Substitutions in a nanobody modelled against FliT

The starting design was a 123-residue nanobody set against a largely helical surface of the flagellar protein FliT from Nitrincola. None of these binders was made or assayed, so every structure and outcome is computed.

Target: MKNLMQLTHELGQLTSAAVKCCEDEDWQSLELYQEQRAVVLQALKEQLEQAPLVERDTAEAFREVIEATRLADQRIEAEVRAKRQQLMEEHSELQKTDKARRAYTRFD

Starting design: QVQLQESGGGLVQAGGSLRLTCALSERNSDIIFMGWFRQPPGKEREFVASLVWRNGSAHYTDSVKGRFTISRDNAENTLYLQMNSLKTEDTAVYYCAALMIDRRRGGLISMYWGQGTQVTVSS

This is the structural model for those sequences.
């Protein structure tokens, strides 16, 4: 069974990989890393719930881990949203150009 | 960035003891865990022990429980691994590791490794 340090390390590695996928515009790999991150995050939460004596300082360390994860998620979601908006704008511009080209062709 | 320097490895007979030391280049409040990992010959690196840095709470892999003790000094500059009742199966390169929130990387969680120290247990 993986311990809290190992799970936190895995979460950190997957989060860094997901951020890099955004920078590289590798959206397919991003989806795979996000699935793996969810599994590791759930395992972390389950271990915390099953711990018979969770000390206050240990709980605070995990609040920091959860907050860092949430902030990384916000970065990833913002990058995905920006990319989707860019693609929608490019599609709209392409349709405008195509309509204009077809209009000229019809009046040739 | 934080640098980790291990020492205390060497050759020891089975049943003997060694104390590994990991010196931190600087005190760092962003450290969440410190730990020891080891890589036995021909095998992958494996977890040995961890310490919640803030309060000293320890966790161990099963094969070392009761034999190994992870600890830190009061100044929080040094991590220790006291290894007692050593077995030939404990032969490995031992690595110190720090898991921290890395402010230089936008608050991502990062792991930093030492270069390792060889522990060889002869029968």

Numbering runs sequentially along each chain rather than by an antibody scheme. Binder F33, F37, S50, L99 and M111 gathered around target M5, and CDR3 residue I109 lay across target T8, G12, V65 and A68. In CDR2, R54 formed salt bridges with target E60 and E64, while N55 hydrogen-bonded to target E55. This design was the initial running best, and each candidate was built on the running best of the moment.

Should I32L be adopted, the target was predicted to be held about equally tightly. This CDR1 side chain moved from target A61 to V65, apparently trading one hydrophobic contact for a comparable one. The running best stood.

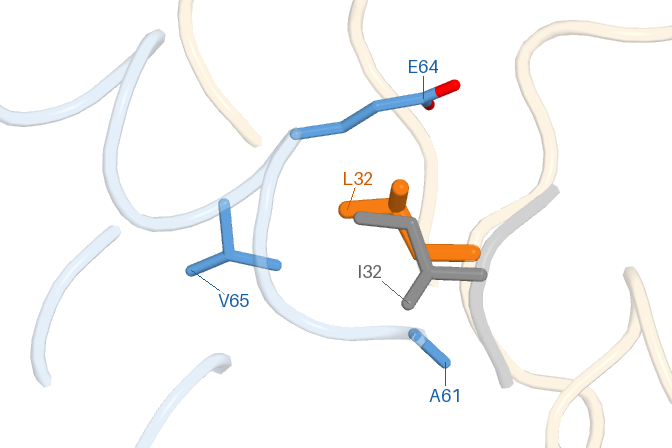
I32L beside target A61, E64 and V65, with the old side chain gray, the new one orange and target residues blue. Here and below, any dashes link polar atoms that lie close in one sampled model; only those that persist from model to model count as bonds in the text.

In the R54S+L99T variant, predicted recognition of the target was poorer than in the running best. Serine gave up the salt bridges of R54, and threonine kept target T8 but no longer reached M5 or H9. Either shortening could have been responsible, and neither was kept.

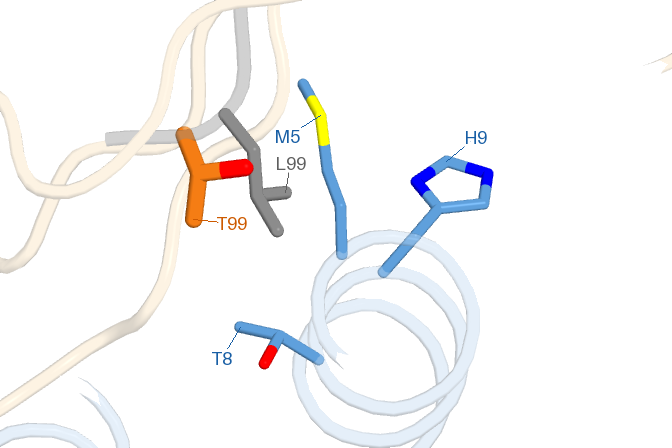
L99T with target M5, T8 and H9.

The modelled grip of the V52Q+N55R variant loosened, and the pair was dropped. In CDR2, V52 had grazed target T58, and N55 had bonded to target E55 and rested on D57. The variant could not be placed reliably, so its contacts offered no explanation.

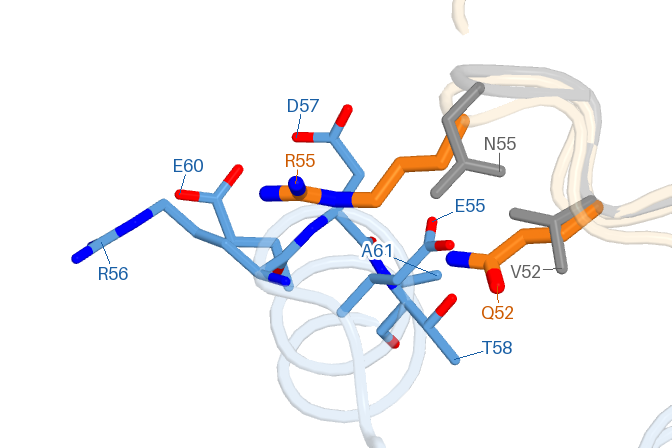
V52Q+N55R laid onto the earlier design's pose, near target E55, D57, T58 and A61.

M100R+S110Y was a predicted gain for binding and became the running best. Neither CDR3 position had touched the target consistently; afterwards R100 still did not, and Y110 only brushed target S16. Elsewhere, binder F33 exchanged target L4 for V65, and F37 exchanged M5 for H9. The benefit may have been indirect, and could not be assigned to either substitution.

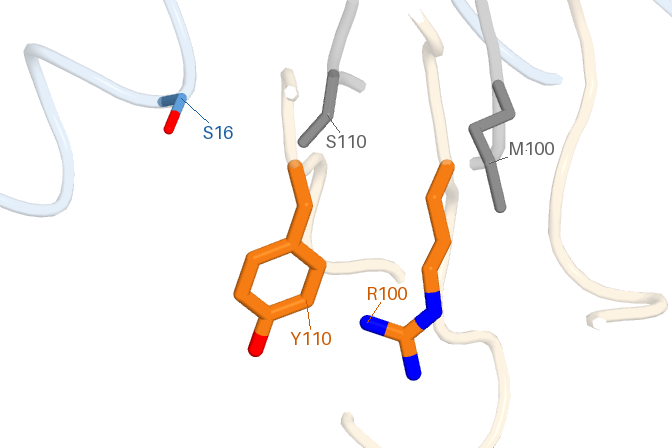
M100R+S110Y with target S16.

The I32E+I109V variant's predicted affinity sank below the running best, which stood. E32 added a hydrogen bond to target T58, but the shorter V109 left target G12, T15 and A68 for T8 and V65. The pose shifted and binder F33 lost target T8, A61 and V65, which may have outweighed the new bond.

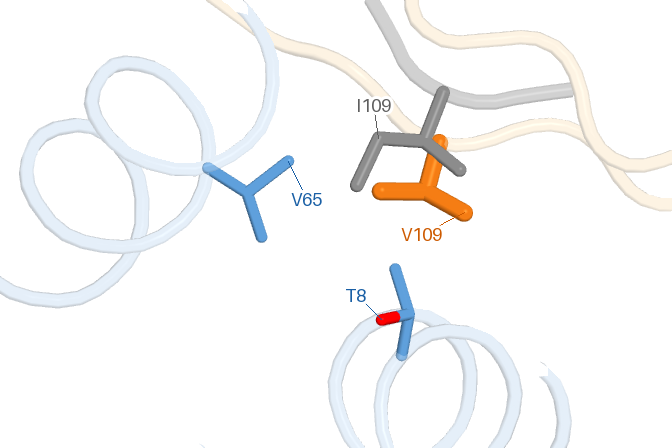
I109V with target T8 and V65, the old binder laid onto the new pose.

The binder with V52S+S57P was expected to bind less avidly than the running best and was set aside. S52 lost valine's packing against target T58 and A61. Proline, lacking the hydroxyl of binder S57, gave up a hydrogen bond to target T58 and leaned on D57. The pose moved again, suggesting that this part of CDR2 helped position the binder.

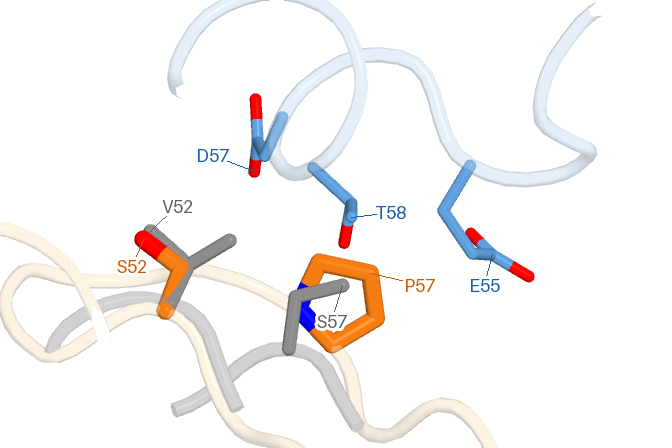
V52S+S57P with target E55, D57 and T58, the old binder laid onto the new pose.

With R103K+M111T adopted, the target was predicted to be held about as tightly as before. Lysine preserved the salt bridge to target E64, and threonine covered target G12 and Q13 as methionine had. The similar contacts fitted the level result, and the running best was unchanged.

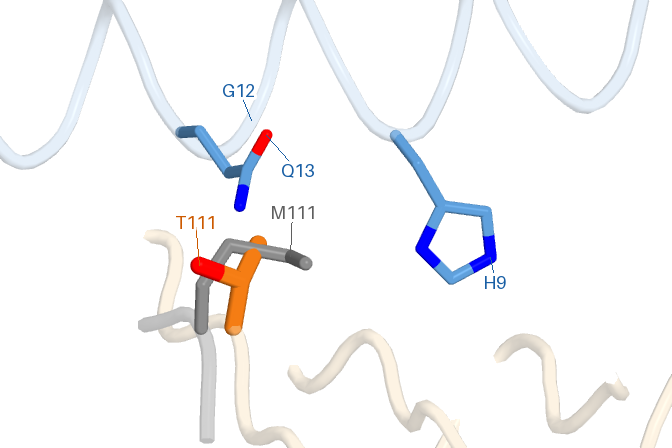
M111T with target H9, G12 and Q13.

In the N55L+I101V variant, computed recognition was poorer than in the running best, and the pair was discarded. Leucine stayed against target D57 but could not reproduce asparagine's hydrogen bonds to E55 and T58. In CDR3, V101 kept target A68 while losing E64 and V65. The pose shifted, taking binder F33 off target F62 and V65.

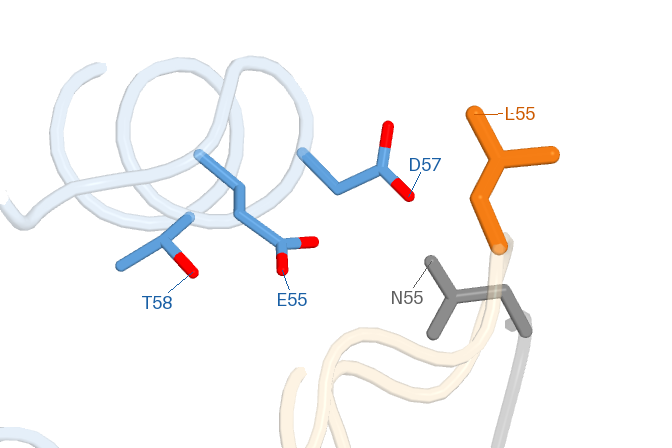
N55L with target E55, D57 and T58.

The predicted grip of the I32Y+M111A variant loosened sharply, leaving the running best in place. Y32 left target A61 to pack against and hydrogen-bond with E64, while A111 still touched target G12 and Q13. Binder S50 lost its hydrogen bond to target H9, and H59 came off target M5. Disturbance of that central patch was a plausible cause, though either substitution could have produced it.

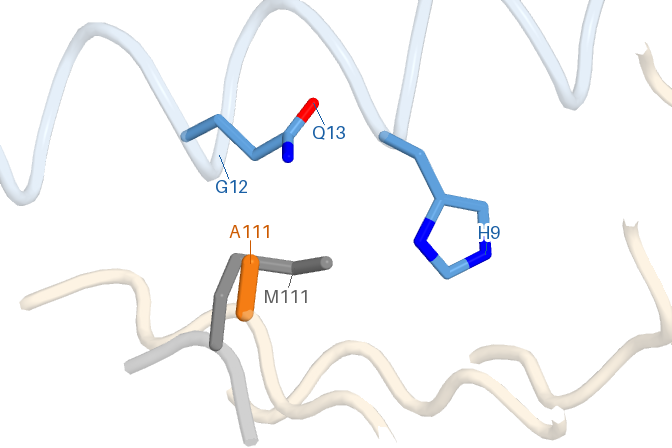
M111A with target H9, G12 and Q13.

I101W+L108V was roughly binding-neutral in the prediction and was not carried forward. Tryptophan gave up target V65 but extended to E67 and L71, and V108 added target V19 while keeping R75. Binder I109 and M111 both lost target G12, so gains and losses may have cancelled.

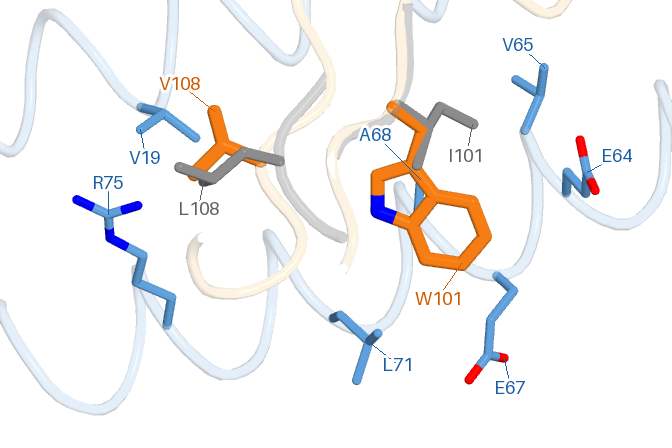
I101W+L108V with target V19, V65, E67, L71 and R75.

The M111E variant's predicted affinity rose above the running best, which it replaced. Where methionine had only packed on target G12 and Q13, glutamate both packed against and hydrogen-bonded to H9 and Q13. A carboxylate suits these hydrogen-bond donors and has a reach that threonine and alanine lack. That probably explained the gain, which came even as binder R103 lost its salt bridge to target E64.

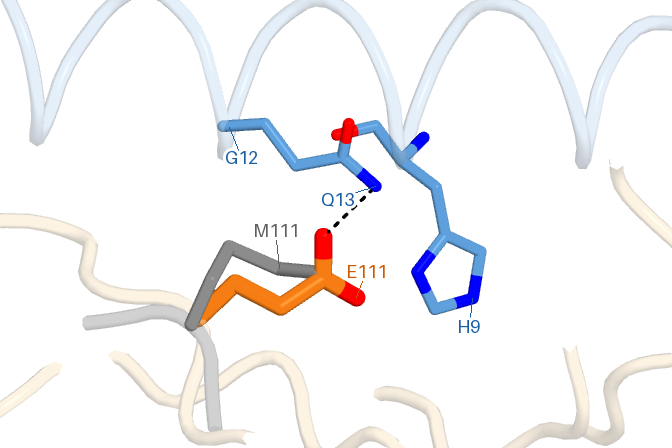
M111E with target H9, G12 and Q13.

The binder with I32K+S57N was expected to bind about as avidly as the running best, which stood. K32 traded packing on target A61 for a salt bridge with E64, and N57, like the serine before it, only skimmed the target around T58. The new charge pair brought no evident net benefit, perhaps because it was exposed to solvent.

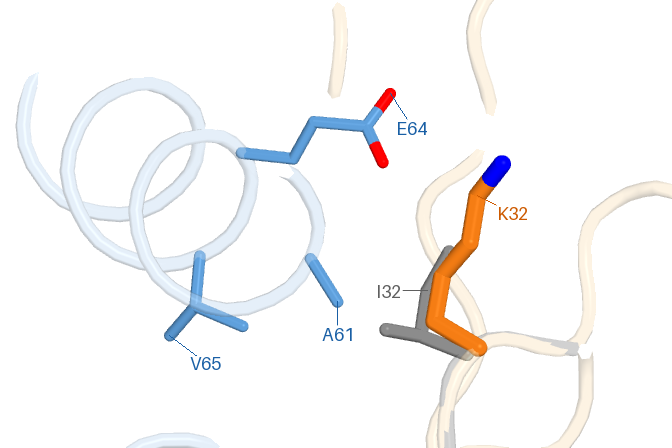
I32K with target A61, E64 and V65.

Should I32K+G107P be adopted, the target was predicted to be held more tightly, and this became the running best. K32 left target A61 and only grazed E64. In CDR3, G107 had brushed target A68, whereas proline settled against V19. Proline may have added hydrophobic contact and stiffened the loop. The previous candidate hinted that lysine contributed less, but neither substitution was tried alone.

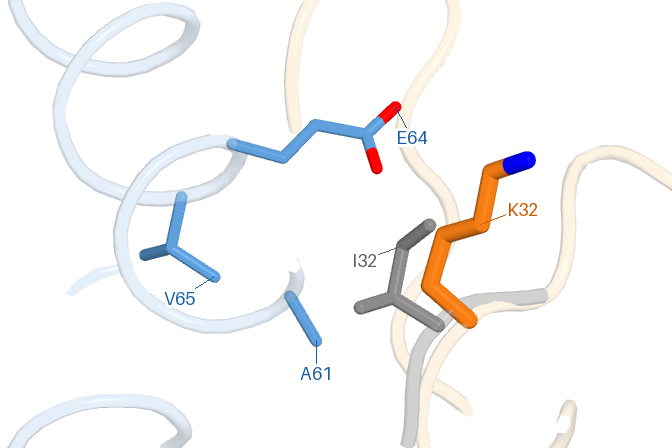
I32K with target A61, E64 and V65.

In the K32Y+V52Y variant, predicted recognition was far poorer than in the running best, and the pair was rejected. Y32 turned lysine's glancing contact with target E64 into packing and a hydrogen bond, and Y52 added target T58 to A61. Yet binder S50 lost packing on target H9, S57 on T58 and L108 on L71. The bulky rings may have unseated their neighbours.

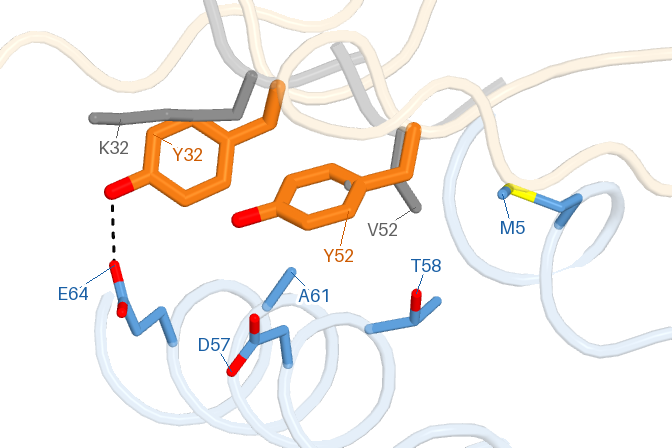
K32Y+V52Y with target M5, T58, A61 and E64.

The modelled grip of the H59S+Y110H variant neither tightened nor loosened appreciably. In CDR2, S59 kept target M5 and exchanged packing on F62 for a hydrogen bond to N3. H110 lay on target S16 as tyrosine had, and added a hydrogen bond. Lost packing may have offset the new bonds, and the running best remained.

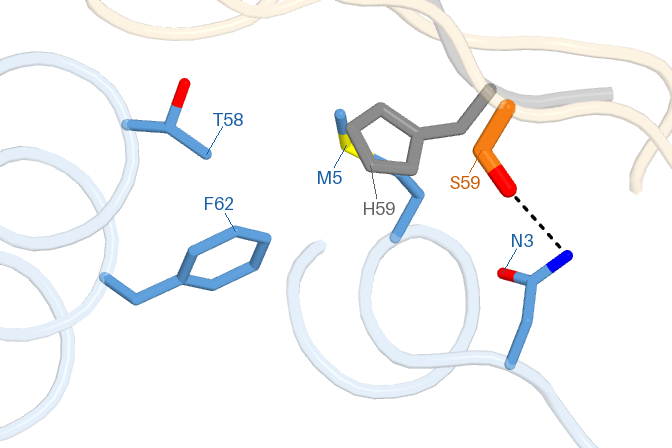
H59S with target N3, M5, T58 and F62.

S50I was a large predicted loss for binding and was not kept. This CDR2 serine had nestled against target M5 and H9 and hydrogen-bonded to the histidine. The variant gave no trustworthy pose, but isoleucine has no hydroxyl and was probably too bulky for the site.

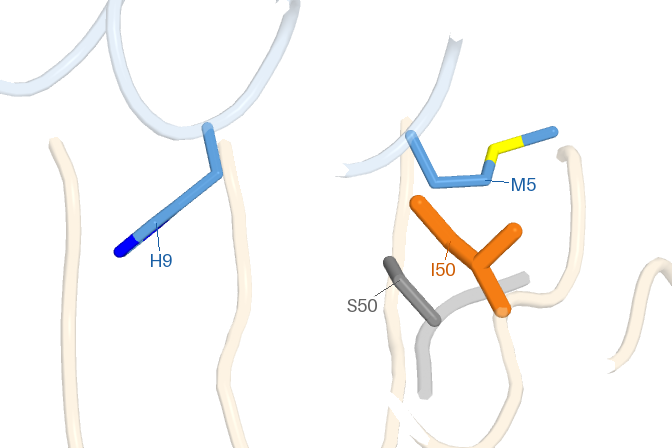
S50I with target M5 and H9.

The I109P variant's predicted affinity stayed about level with the running best, which was retained. Proline kept target T15 and A68 and swapped G12 for T69. A compact nonpolar ring could apparently serve here as well as isoleucine.

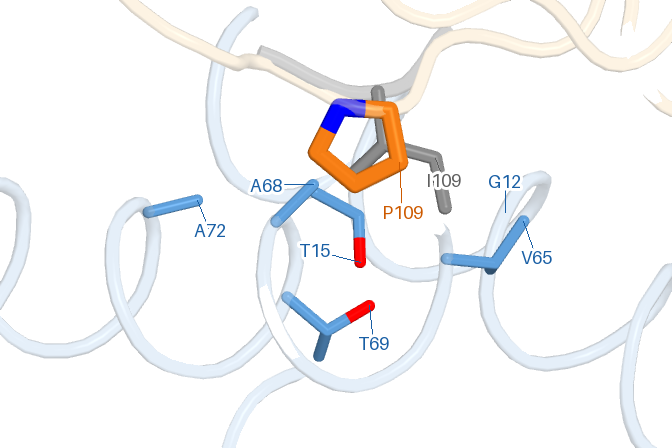
I109P with target G12, T15, A68 and T69.

The binder with R103K was expected to bind about as avidly as the running best and did not displace it. Arginine had only grazed target R75, and lysine made similarly faint contact with E64, E67, A68 and R75, consistent with a peripheral position.

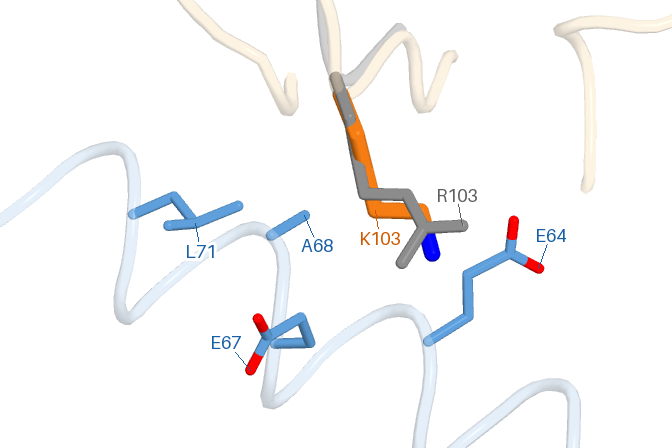
R103K with target E64, E67, A68 and L71.

With R103I adopted, the target was predicted to be held about equally tightly, and the running best stood. Isoleucine replaced the marginal contact with target R75 by packing on A68 and L71. The level outcome suggested that positive charge was dispensable here.

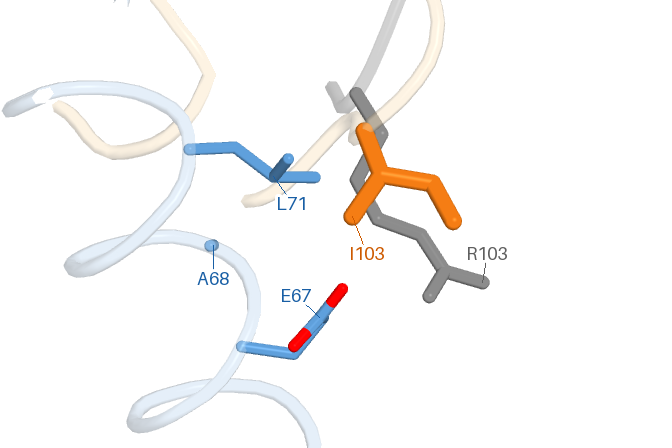
R103I with target E67, A68 and L71.

The best design overall carried I32K+M100R+G107P+S110Y+M111E. It had a confidently modelled interface and was predicted to bind far better than the starting design.

Final design: QVQLQESGGGLVQAGGSLRLTCALSERNSDIKFMGWFRQPPGKEREFVASLVWRNGSAHYTDSVKGRFTISRDNAENTLYLQMNSLKTEDTAVYYCAALRIDRRRGPLIYEYWGQGTQVTVSS

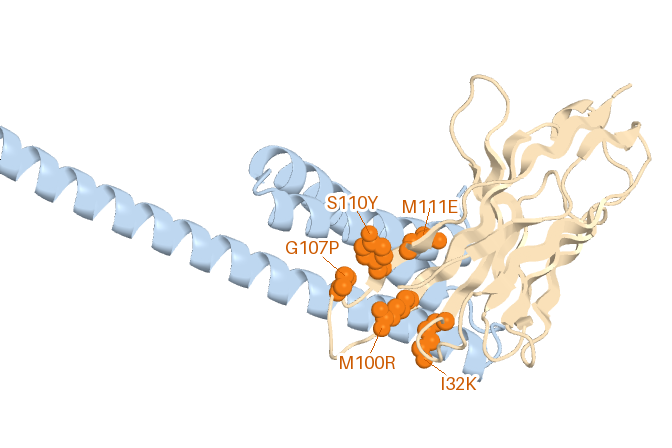
The whole final complex, target pale blue and binder pale orange, with side chains that differ from the start as orange spheres.

The predictions favored a hydrophobic centre with well-placed polar partners. Binder F33 covered target M5, T8, A61, F62 and V65, supported by framework F37 on target H9 and F47 on M5 and Q6. The clearest preferences, each from a lone substitution, lay around target H9: a small hydroxyl side chain at binder 50, and a glutamate at 111 that also reached target Q13. Along CDR3, nonpolar L99, I101, P107, L108 and I109 spread from target T8 to V19 and from V65 to R75, with Y110 on target S16. Positions 103 and 109 tolerated some variation, and histidine could stand in at 110 when paired with H59S.

The predictions argued most directly against isoleucine at binder 50. With less certainty, because the substitutions came in pairs, they also favored keeping a compact nonpolar V52 on target A61 and a hydrogen-bonding N55 at target T58, and avoiding tyrosine at 32 or the joint shortening of R54 and L99. Extra hydrogen bonds or salt bridges at the rim did not by themselves mark a better design, and every candidate that shifted the pose and pulled F33 off target V65 was predicted to bind more weakly.